Researcher: The target is a C_GCAxxG_C_C family protein from Bacteroidota: MKKSEIAKEKFQCFNCCQSVLLPFSEESGLPEKTALLLAFGFGGGMGRGATCGAVTGAYMVLGLKNTPVASIPEAKAKIKATVKEFNRKFIEKHGSLVCRELIGYDLSIPEEAEKASEADVFNTICPILVASSVEIIESEF

The starting design is a 66-residue minibinder: SEAETRRRVLTAAQIVMFAVLADDQPDDSPLSLEVERFLEDLEGDESLTAVDMLFRMHAFMEEKLY

The two are predicted to dock like this:
């Protein structure tokens, strides 16, 4: 089964960040329980309608695919280049990196979270974003 | 092993923390350097388990995103 389909299945039980990360965690040497904890709190745009969990999950996967360098300052330059390229591809397809812009609701506001659920975004828009992040990772990285 | 898990956590934390907290910052900005120091402190503290590192990361990020 393709990792993008696995991620959509995981999204039925986990947040978008966890769902993007989990299909890659074992092959990356990251135990599942640790992956769930790492990605915890990044759902709903990090609890504030900010950067989409599908995007932050992709950052985690891309970090795990890179061999660690000798120092954290050296890693920073490589990280910035990787993030820039992923962001460019995701924005090109979806128009934004920001949860509330992608789905039209700020999930940190209780009334808007209720409207998002009523509009069924978690079964329509969000699975597409989760699958798309995984597809970008596998095709471009 | 715990050592491998620590390394994986640190690797993932580096990219997500720089991408979320310091993406629009110059490399020598106070915030970028603060993230750098935090990650170096996590790496250098051999007493921390991978789970300890995750709690530290989340606490740091929550403080900066507030």
């Amino acid at each position: 089964m393709k990792k993008s389909e696995i991620a959509k299945e995981k999204f039925q039980c986990f947040n978008c960040c966890q769902s993007v990360l989990l299909p890659f965690s074992e092959e990356s040497g990251l135990p599942e329980k640790t992956a769930l904890l790492l990605a915890f709190g990044f759902g709903g745009g990090m609890g504030r309608g900010a950067t989409c969990g599908a995007v932050t999950g992709a950052y985690m996967v891309l970090g795990l695919k890179n061999t660690p360098v000798a120092s954290i300052p050296e890693a920073k330059a490589k990280i910035k280049a990787t993030v820039k390229e992923f962001n460019r591809k995701f924005i090109e397809k979806h128009g934004s990196l920001v949860c509330r812009e992608l789905i039209g609701y700020d999930l940190s506001i209780p009334e808007e979270a209720e409207k998002a659920s009523e509009a069924d975004v978690f079964n329509t828009i969000c699975p597409i974003l989760v699958a798309s992040s995984v597809e970008i990772i596998e095709s471009e990285f | 092993s715990e050592a491998e898990t620590r390394r994986r956590v640190l690797t993932a934390a580096q990219i997500v923390m720089f991408a979320v907290l310091a993406d629009d910052q110059p490399d020598d900005s106070p915030l970028s350097l603060e993230v750098e120091r935090f990650l170096e402190d996590l790496e250098g503290d051999e007493s921390l388990t991978a789970v300890d590192m995750l709690f530290r990361m989340h606490a740091f990020m929550e403080e900066k995103l507030y």

How does it sit?

Modeller: Binder helix 1 lies across a largely hydrophobic target surface that includes F42, Y59, M60 and L64. The following loop and helix 2 meet target I72, K76 and K80, while helix 3 covers target L37, L38 and F42. All structures and outcomes here are computed predictions, not measurements. Each round edits the best design so far, called the template.

Researcher: Binder E43, in helix 2, only grazes target I72. Which way does E43->P shift affinity?

Modeller: Sharply downward, by prediction. Proline makes no steady contact, and binder E36 loses target P73. Proline lacks a backbone NH, so it probably disturbs the helix and the residues it positions.

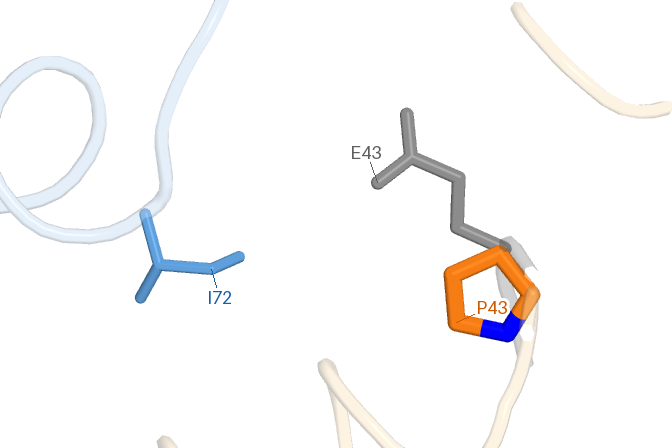
E43->P near target I72, with the old side chain gray, the new one orange and target residues blue. Here and below, any dashes link polar atoms that lie close in one sampled model; the description keeps to bonds found in a majority of the models.

Researcher: In helix 1, F18 rests on target I72, K76 and I79, and A19 on target Y59 and V83. Would F18->D with A19->I bind better or worse?

Modeller: Far worse, in the model. I19 keeps alanine's partners, but D18 merely brushes target K76. Trading an aromatic ring for a charge plausibly costs hydrophobic packing, though isoleucine could share the blame.

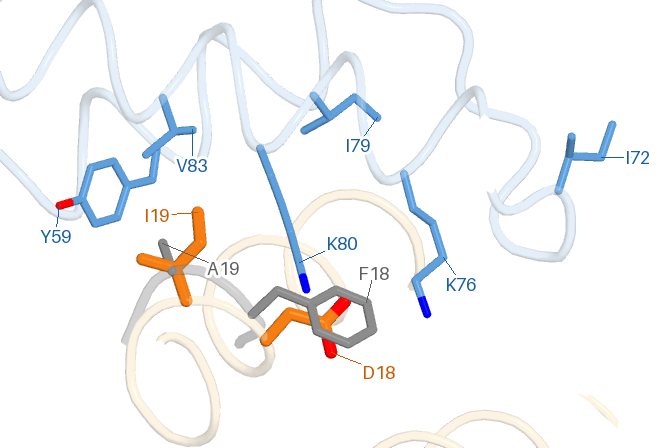
F18->D and A19->I among target Y59, I72, K76, I79 and V83.

Researcher: Binder V20, in helix 1, contacts target M46. Does V20->F gain or lose affinity?

Modeller: It loses a great deal of predicted affinity. F20 still meets M46, but binder A12 comes off target M60 and L64. The bulky ring may shift how the helix sits.

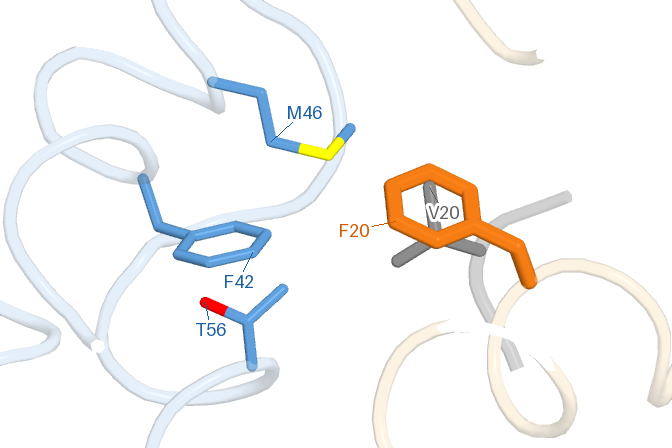
V20->F beside target F42, M46 and T56.

Researcher: V16 in helix 1 sits against target F42, T56 and M60, and L39 in helix 2 against target I72. Suppose V16->W and L39->F are introduced. What happens?

Modeller: Binding is expected to weaken greatly. The binder cannot be placed reliably, so there are no new contacts to read. Tryptophan may overfill valine's space, but the edits cannot be separated.

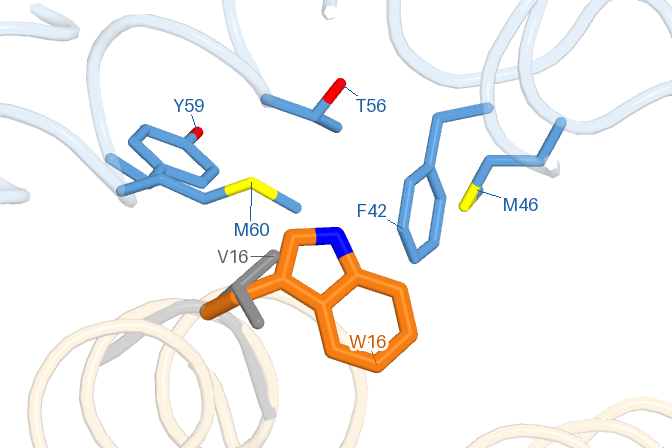
V16->W with target F42, T56, Y59 and M60.

Researcher: I15, in helix 1, touches target Y59, L62, G63, I79 and V83. Predict the direction for I15->G.

Modeller: Upward; affinity likely rises, and this becomes the template. Glycine itself hardly touches the target, but binder V16 and V20 now reach target Y59. Although glycine usually destabilizes helices, removing the side chain may let this one settle closer.

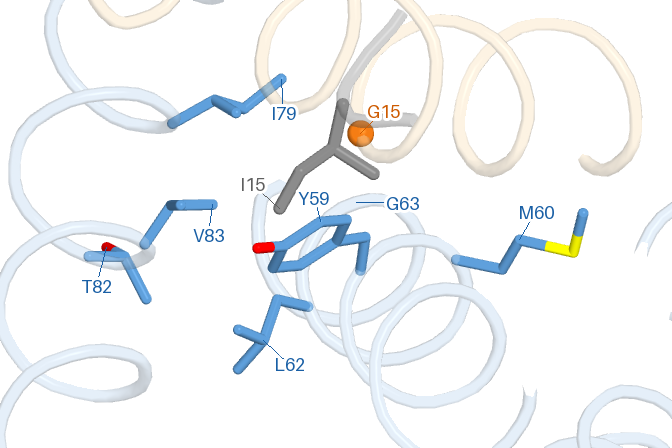
I15->G facing target Y59, L62, G63, I79 and V83.

Researcher: In helix 2, E36 contacts target I72 and P73 and forms a salt bridge with K76, while binder E40 leans on I72. Would E36->W with E40->V bind better or worse?

Modeller: Much worse than the template, by prediction. W36 retains only I72, which V40 scarcely reaches, and binder F18 loses target I72 and I79. The missing salt bridge is a plausible cause, though neither edit appears alone.

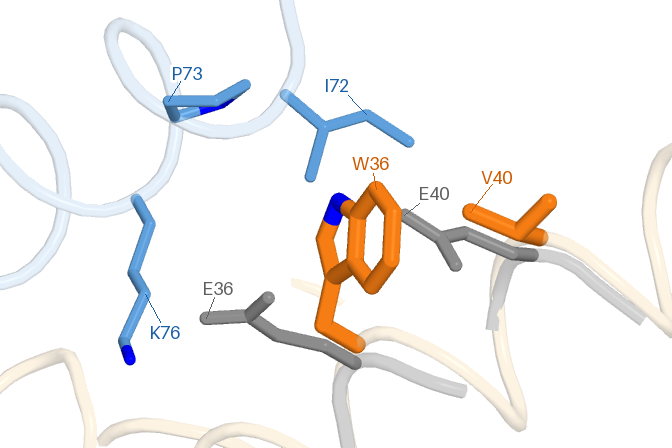
E36->W and E40->V near target I72, P73 and K76.

Researcher: Binder L39 contacts target I72, and V51 in helix 3 skims target L37. Does L39->M with V51->A gain or lose affinity?

Modeller: It loses modelled affinity. M39 still meets I72, A51 has no stable partner, and binder F18 loses target I79. Methionine's flexibility or alanine's small size might loosen the fit.

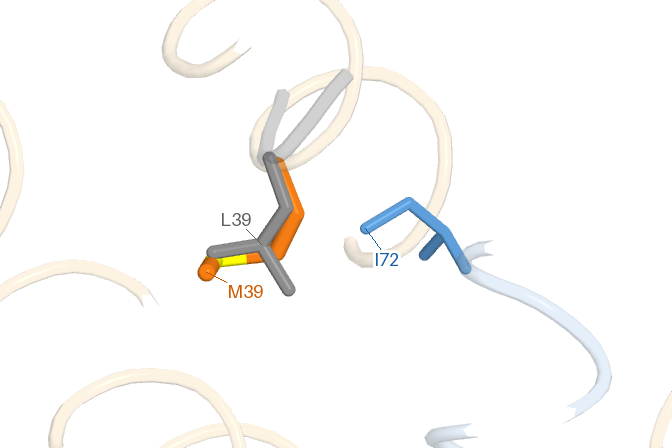
L39->M beside target I72.

Researcher: Binder D23, in the loop after helix 1, lightly touches target K80, V83 and N87. Suppose it changes by D23->Q?

Modeller: Predicted binding improves, and the edit joins the template. Q23 hydrogen-bonds to the backbone of target K80 and lies against K80 and V83. Glutamine is longer than aspartate and can donate a hydrogen bond, which probably suits this spot.

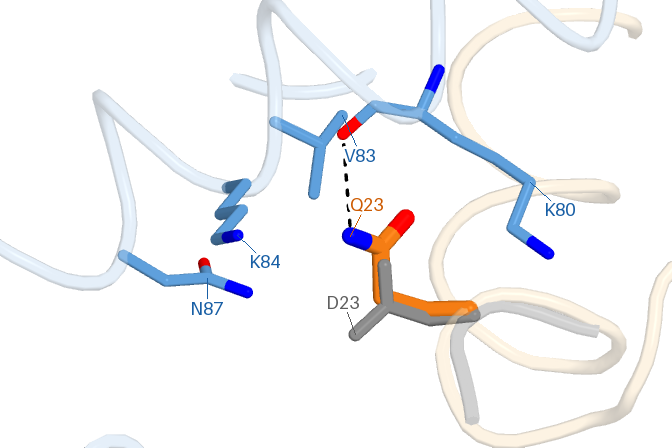
D23->Q with target K80, V83, K84 and N87.

Researcher: Loop residue D27 contacts target K76, including through a backbone hydrogen bond, and forms a salt bridge with target K80. L65 in helix 3 meets target M46 and R48. Which way do D27->G and L65->Y move affinity?

Modeller: Downward, in the prediction. G27 keeps only the backbone bond, while Y65 adds target A50. Losing the salt bridge and loosening the loop may outweigh that addition, but tyrosine's own effect is unknown.

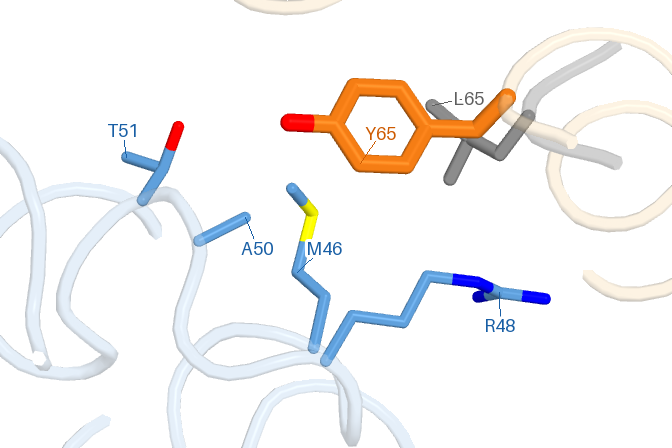
L65->Y near target M46, R48 and A50.

Researcher: Binder G15 just grazes target Y59, G63 and I79. Would G15->V bind better or worse?

Modeller: Far worse, as modelled. Valine packs against those residues, but binder A22 and Q23 lose their hydrogen bonds to target K80. With isoleucine also trailing glycine, a branched side chain here seems to prop the helix away from its preferred seat.

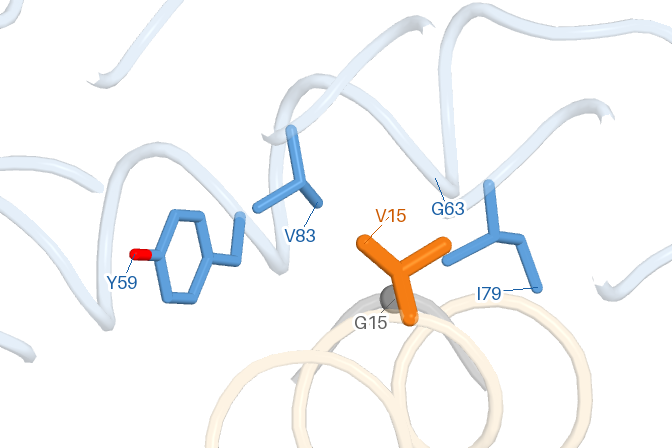
G15->V facing target Y59, G63 and I79.

Researcher: Binder Q23 bonds to the backbone of target K80 and touches V83. Does Q23->V gain or lose affinity?

Modeller: Neither; predicted affinity is about level, and the template keeps glutamine. Valine gives up the hydrogen bond but rests on target K80 and K84. Packing on their hydrocarbon stems may compensate, something aspartate does poorly.

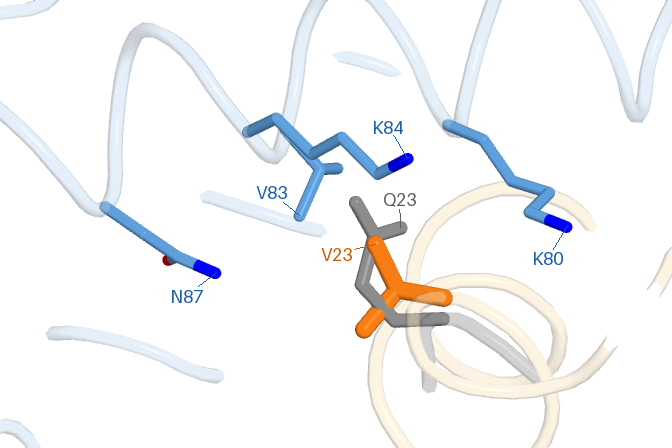
Q23->V beside target K80, V83 and K84.

Researcher: M57, in helix 3, lies on target L38 and F42. What would happen with M57->V?

Modeller: Little change is predicted, and methionine stays. Valine has no lasting target contact, while binder T11 picks up target G63 and L64. Methionine's contacts appear dispensable, or offset by such adjustments.

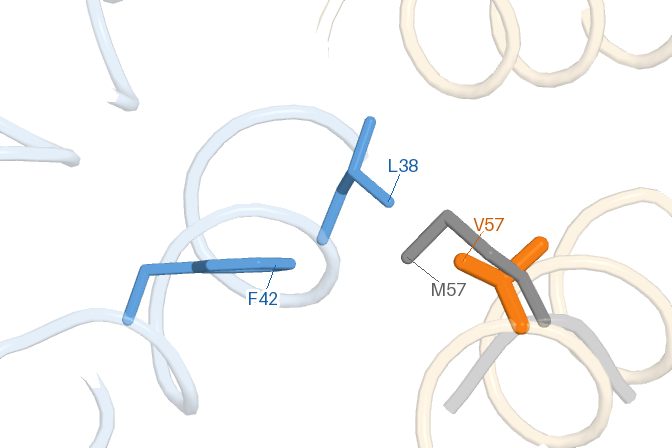
M57->V near target L38 and F42.

Researcher: T11, in helix 1, only brushes target G63 and L64. Predict the direction for T11->Q.

Modeller: Upward; affinity is expected to rise, and the template takes Q11. It hydrogen-bonds to the backbone of target L64 and N66 and packs against L64. The longer side chain apparently reaches groups that threonine cannot.

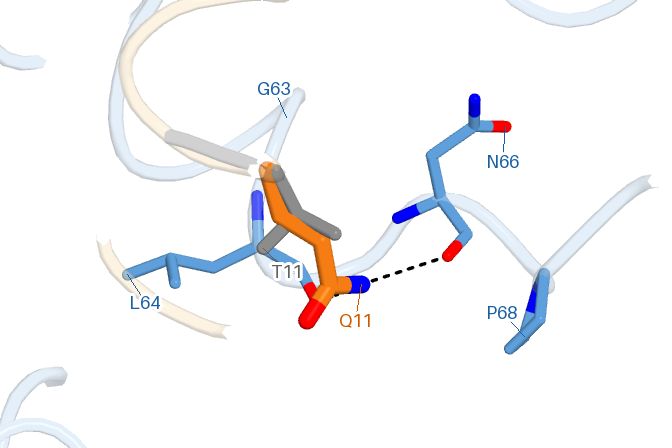
T11->Q with target G63, L64 and N66.

Researcher: A12 in helix 1 touches target M60 and L64, and binder Q23 engages target K80 and V83. Would A12->D with Q23->I bind better or worse?

Modeller: Much worse, by prediction. D12 sits against target L38, M60 and L64, while I23 loses the hydrogen bond and adds target K84. Since valine is tolerated at 23, burying a charge at 12 is the likelier cause, though that is not isolated.

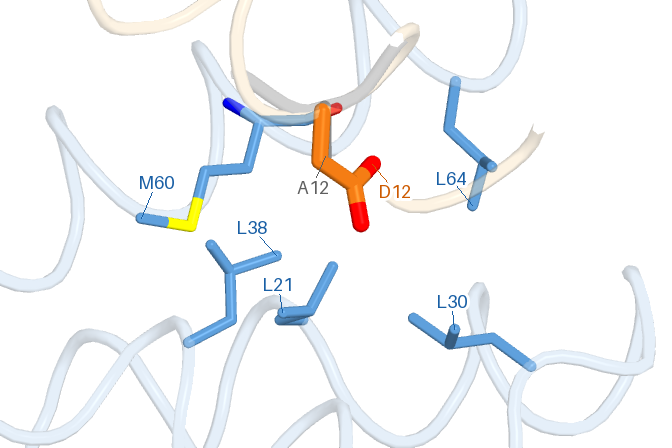
A12->D among target L38, M60 and L64.

Researcher: Taking the same alanine, against target M60 and L64, does A12->V gain or lose affinity?

Modeller: Neither; computed affinity is roughly conserved, and alanine remains. Valine adds target L38, but binder R8 loses target G29 and binder V16 loses target T56. The site seems to accept a slightly larger nonpolar group without net benefit.

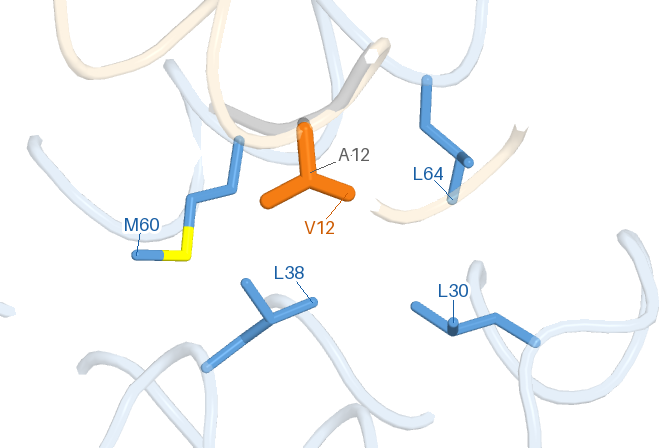
A12->V among target L30, L38, M60 and L64.

Researcher: L54, in helix 3, rests on target L37 and L38. Suppose L54->I is introduced?

Modeller: Predicted binding hardly changes, so the template stands. Isoleucine keeps the same partners, while binder V51 gains target L37 and binder H58 loses its packing on target L38. These similar side chains look interchangeable here.

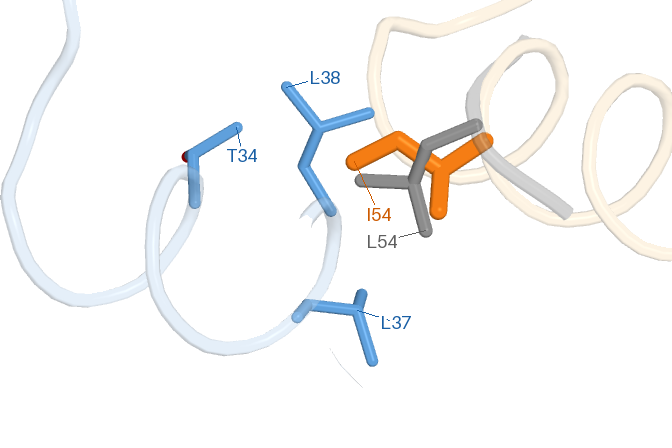
L54->I beside target T34, L37 and L38.

Researcher: Binder L54 still sits on target L37 and L38, and the terminal Y66 skims target R48. Which way does L54->I with Y66->Q shift affinity?

Modeller: Upward, in the prediction, and both edits enter the template. I54 keeps leucine's partners, Q66 makes no steady contact, and binder V51 and F55 gain target L37. Because L54->I alone is neutral, Y66->Q seems to matter, by itself or in combination. Its own contacts do not explain why.

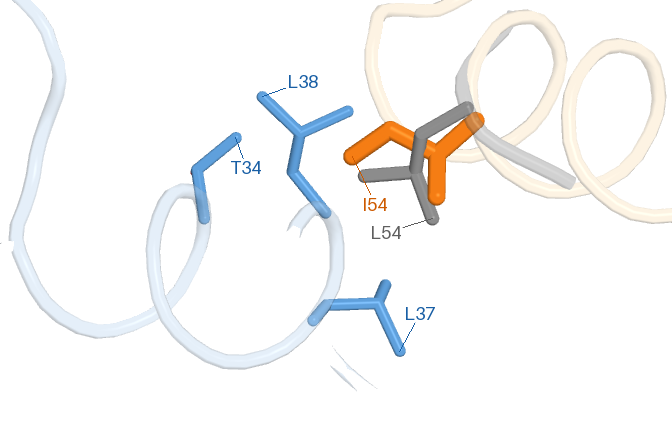
L54->I, from the paired edit, with target T34, L37 and L38.

Researcher: Which design is best overall?

Modeller: The one carrying T11->Q, I15->G, D23->Q, L54->I and Y66->Q. It has a confidently modelled interface and is predicted to bind far better than the start.

Its sequence is: SEAETRRRVLQAAQGVMFAVLAQDQPDDSPLSLEVERFLEDLEGDESLTAVDMIFRMHAFMEEKLQ

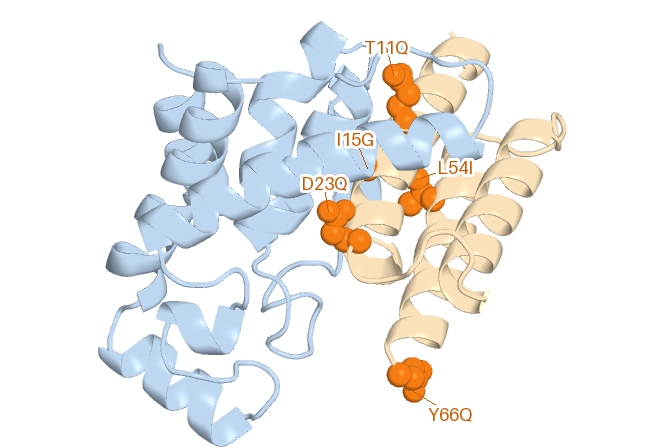
The final complex, with the target pale blue, the binder pale orange and side chains that differ from the start as orange spheres.

Researcher: What does this target want from a binder?

Modeller: The predictions favor a closely seated helix 1, with glycine at binder position 15, small nonpolar residues at 12, 16, 19 and 20, and F18 against target I72, K76 and I79. At the edges, they favor glutamine at 11 to reach the target backbone, and glutamine or valine over aspartate at 23.

The best design also keeps acidic D27 and E36 opposite target K80 and K76, and hydrophobic helix 3 residues over target L37, L38 and F42, with some latitude at binder positions 54 and 57. Glutamine is favored over tyrosine at 66, at least alongside I54.

The predictions disfavor branched side chains at 15, a bulky ring at 20 and proline at 43. Paired edits suggest, less firmly, avoiding aspartate at 12 or 18, tryptophan at 16, and the loss of either salt bridge.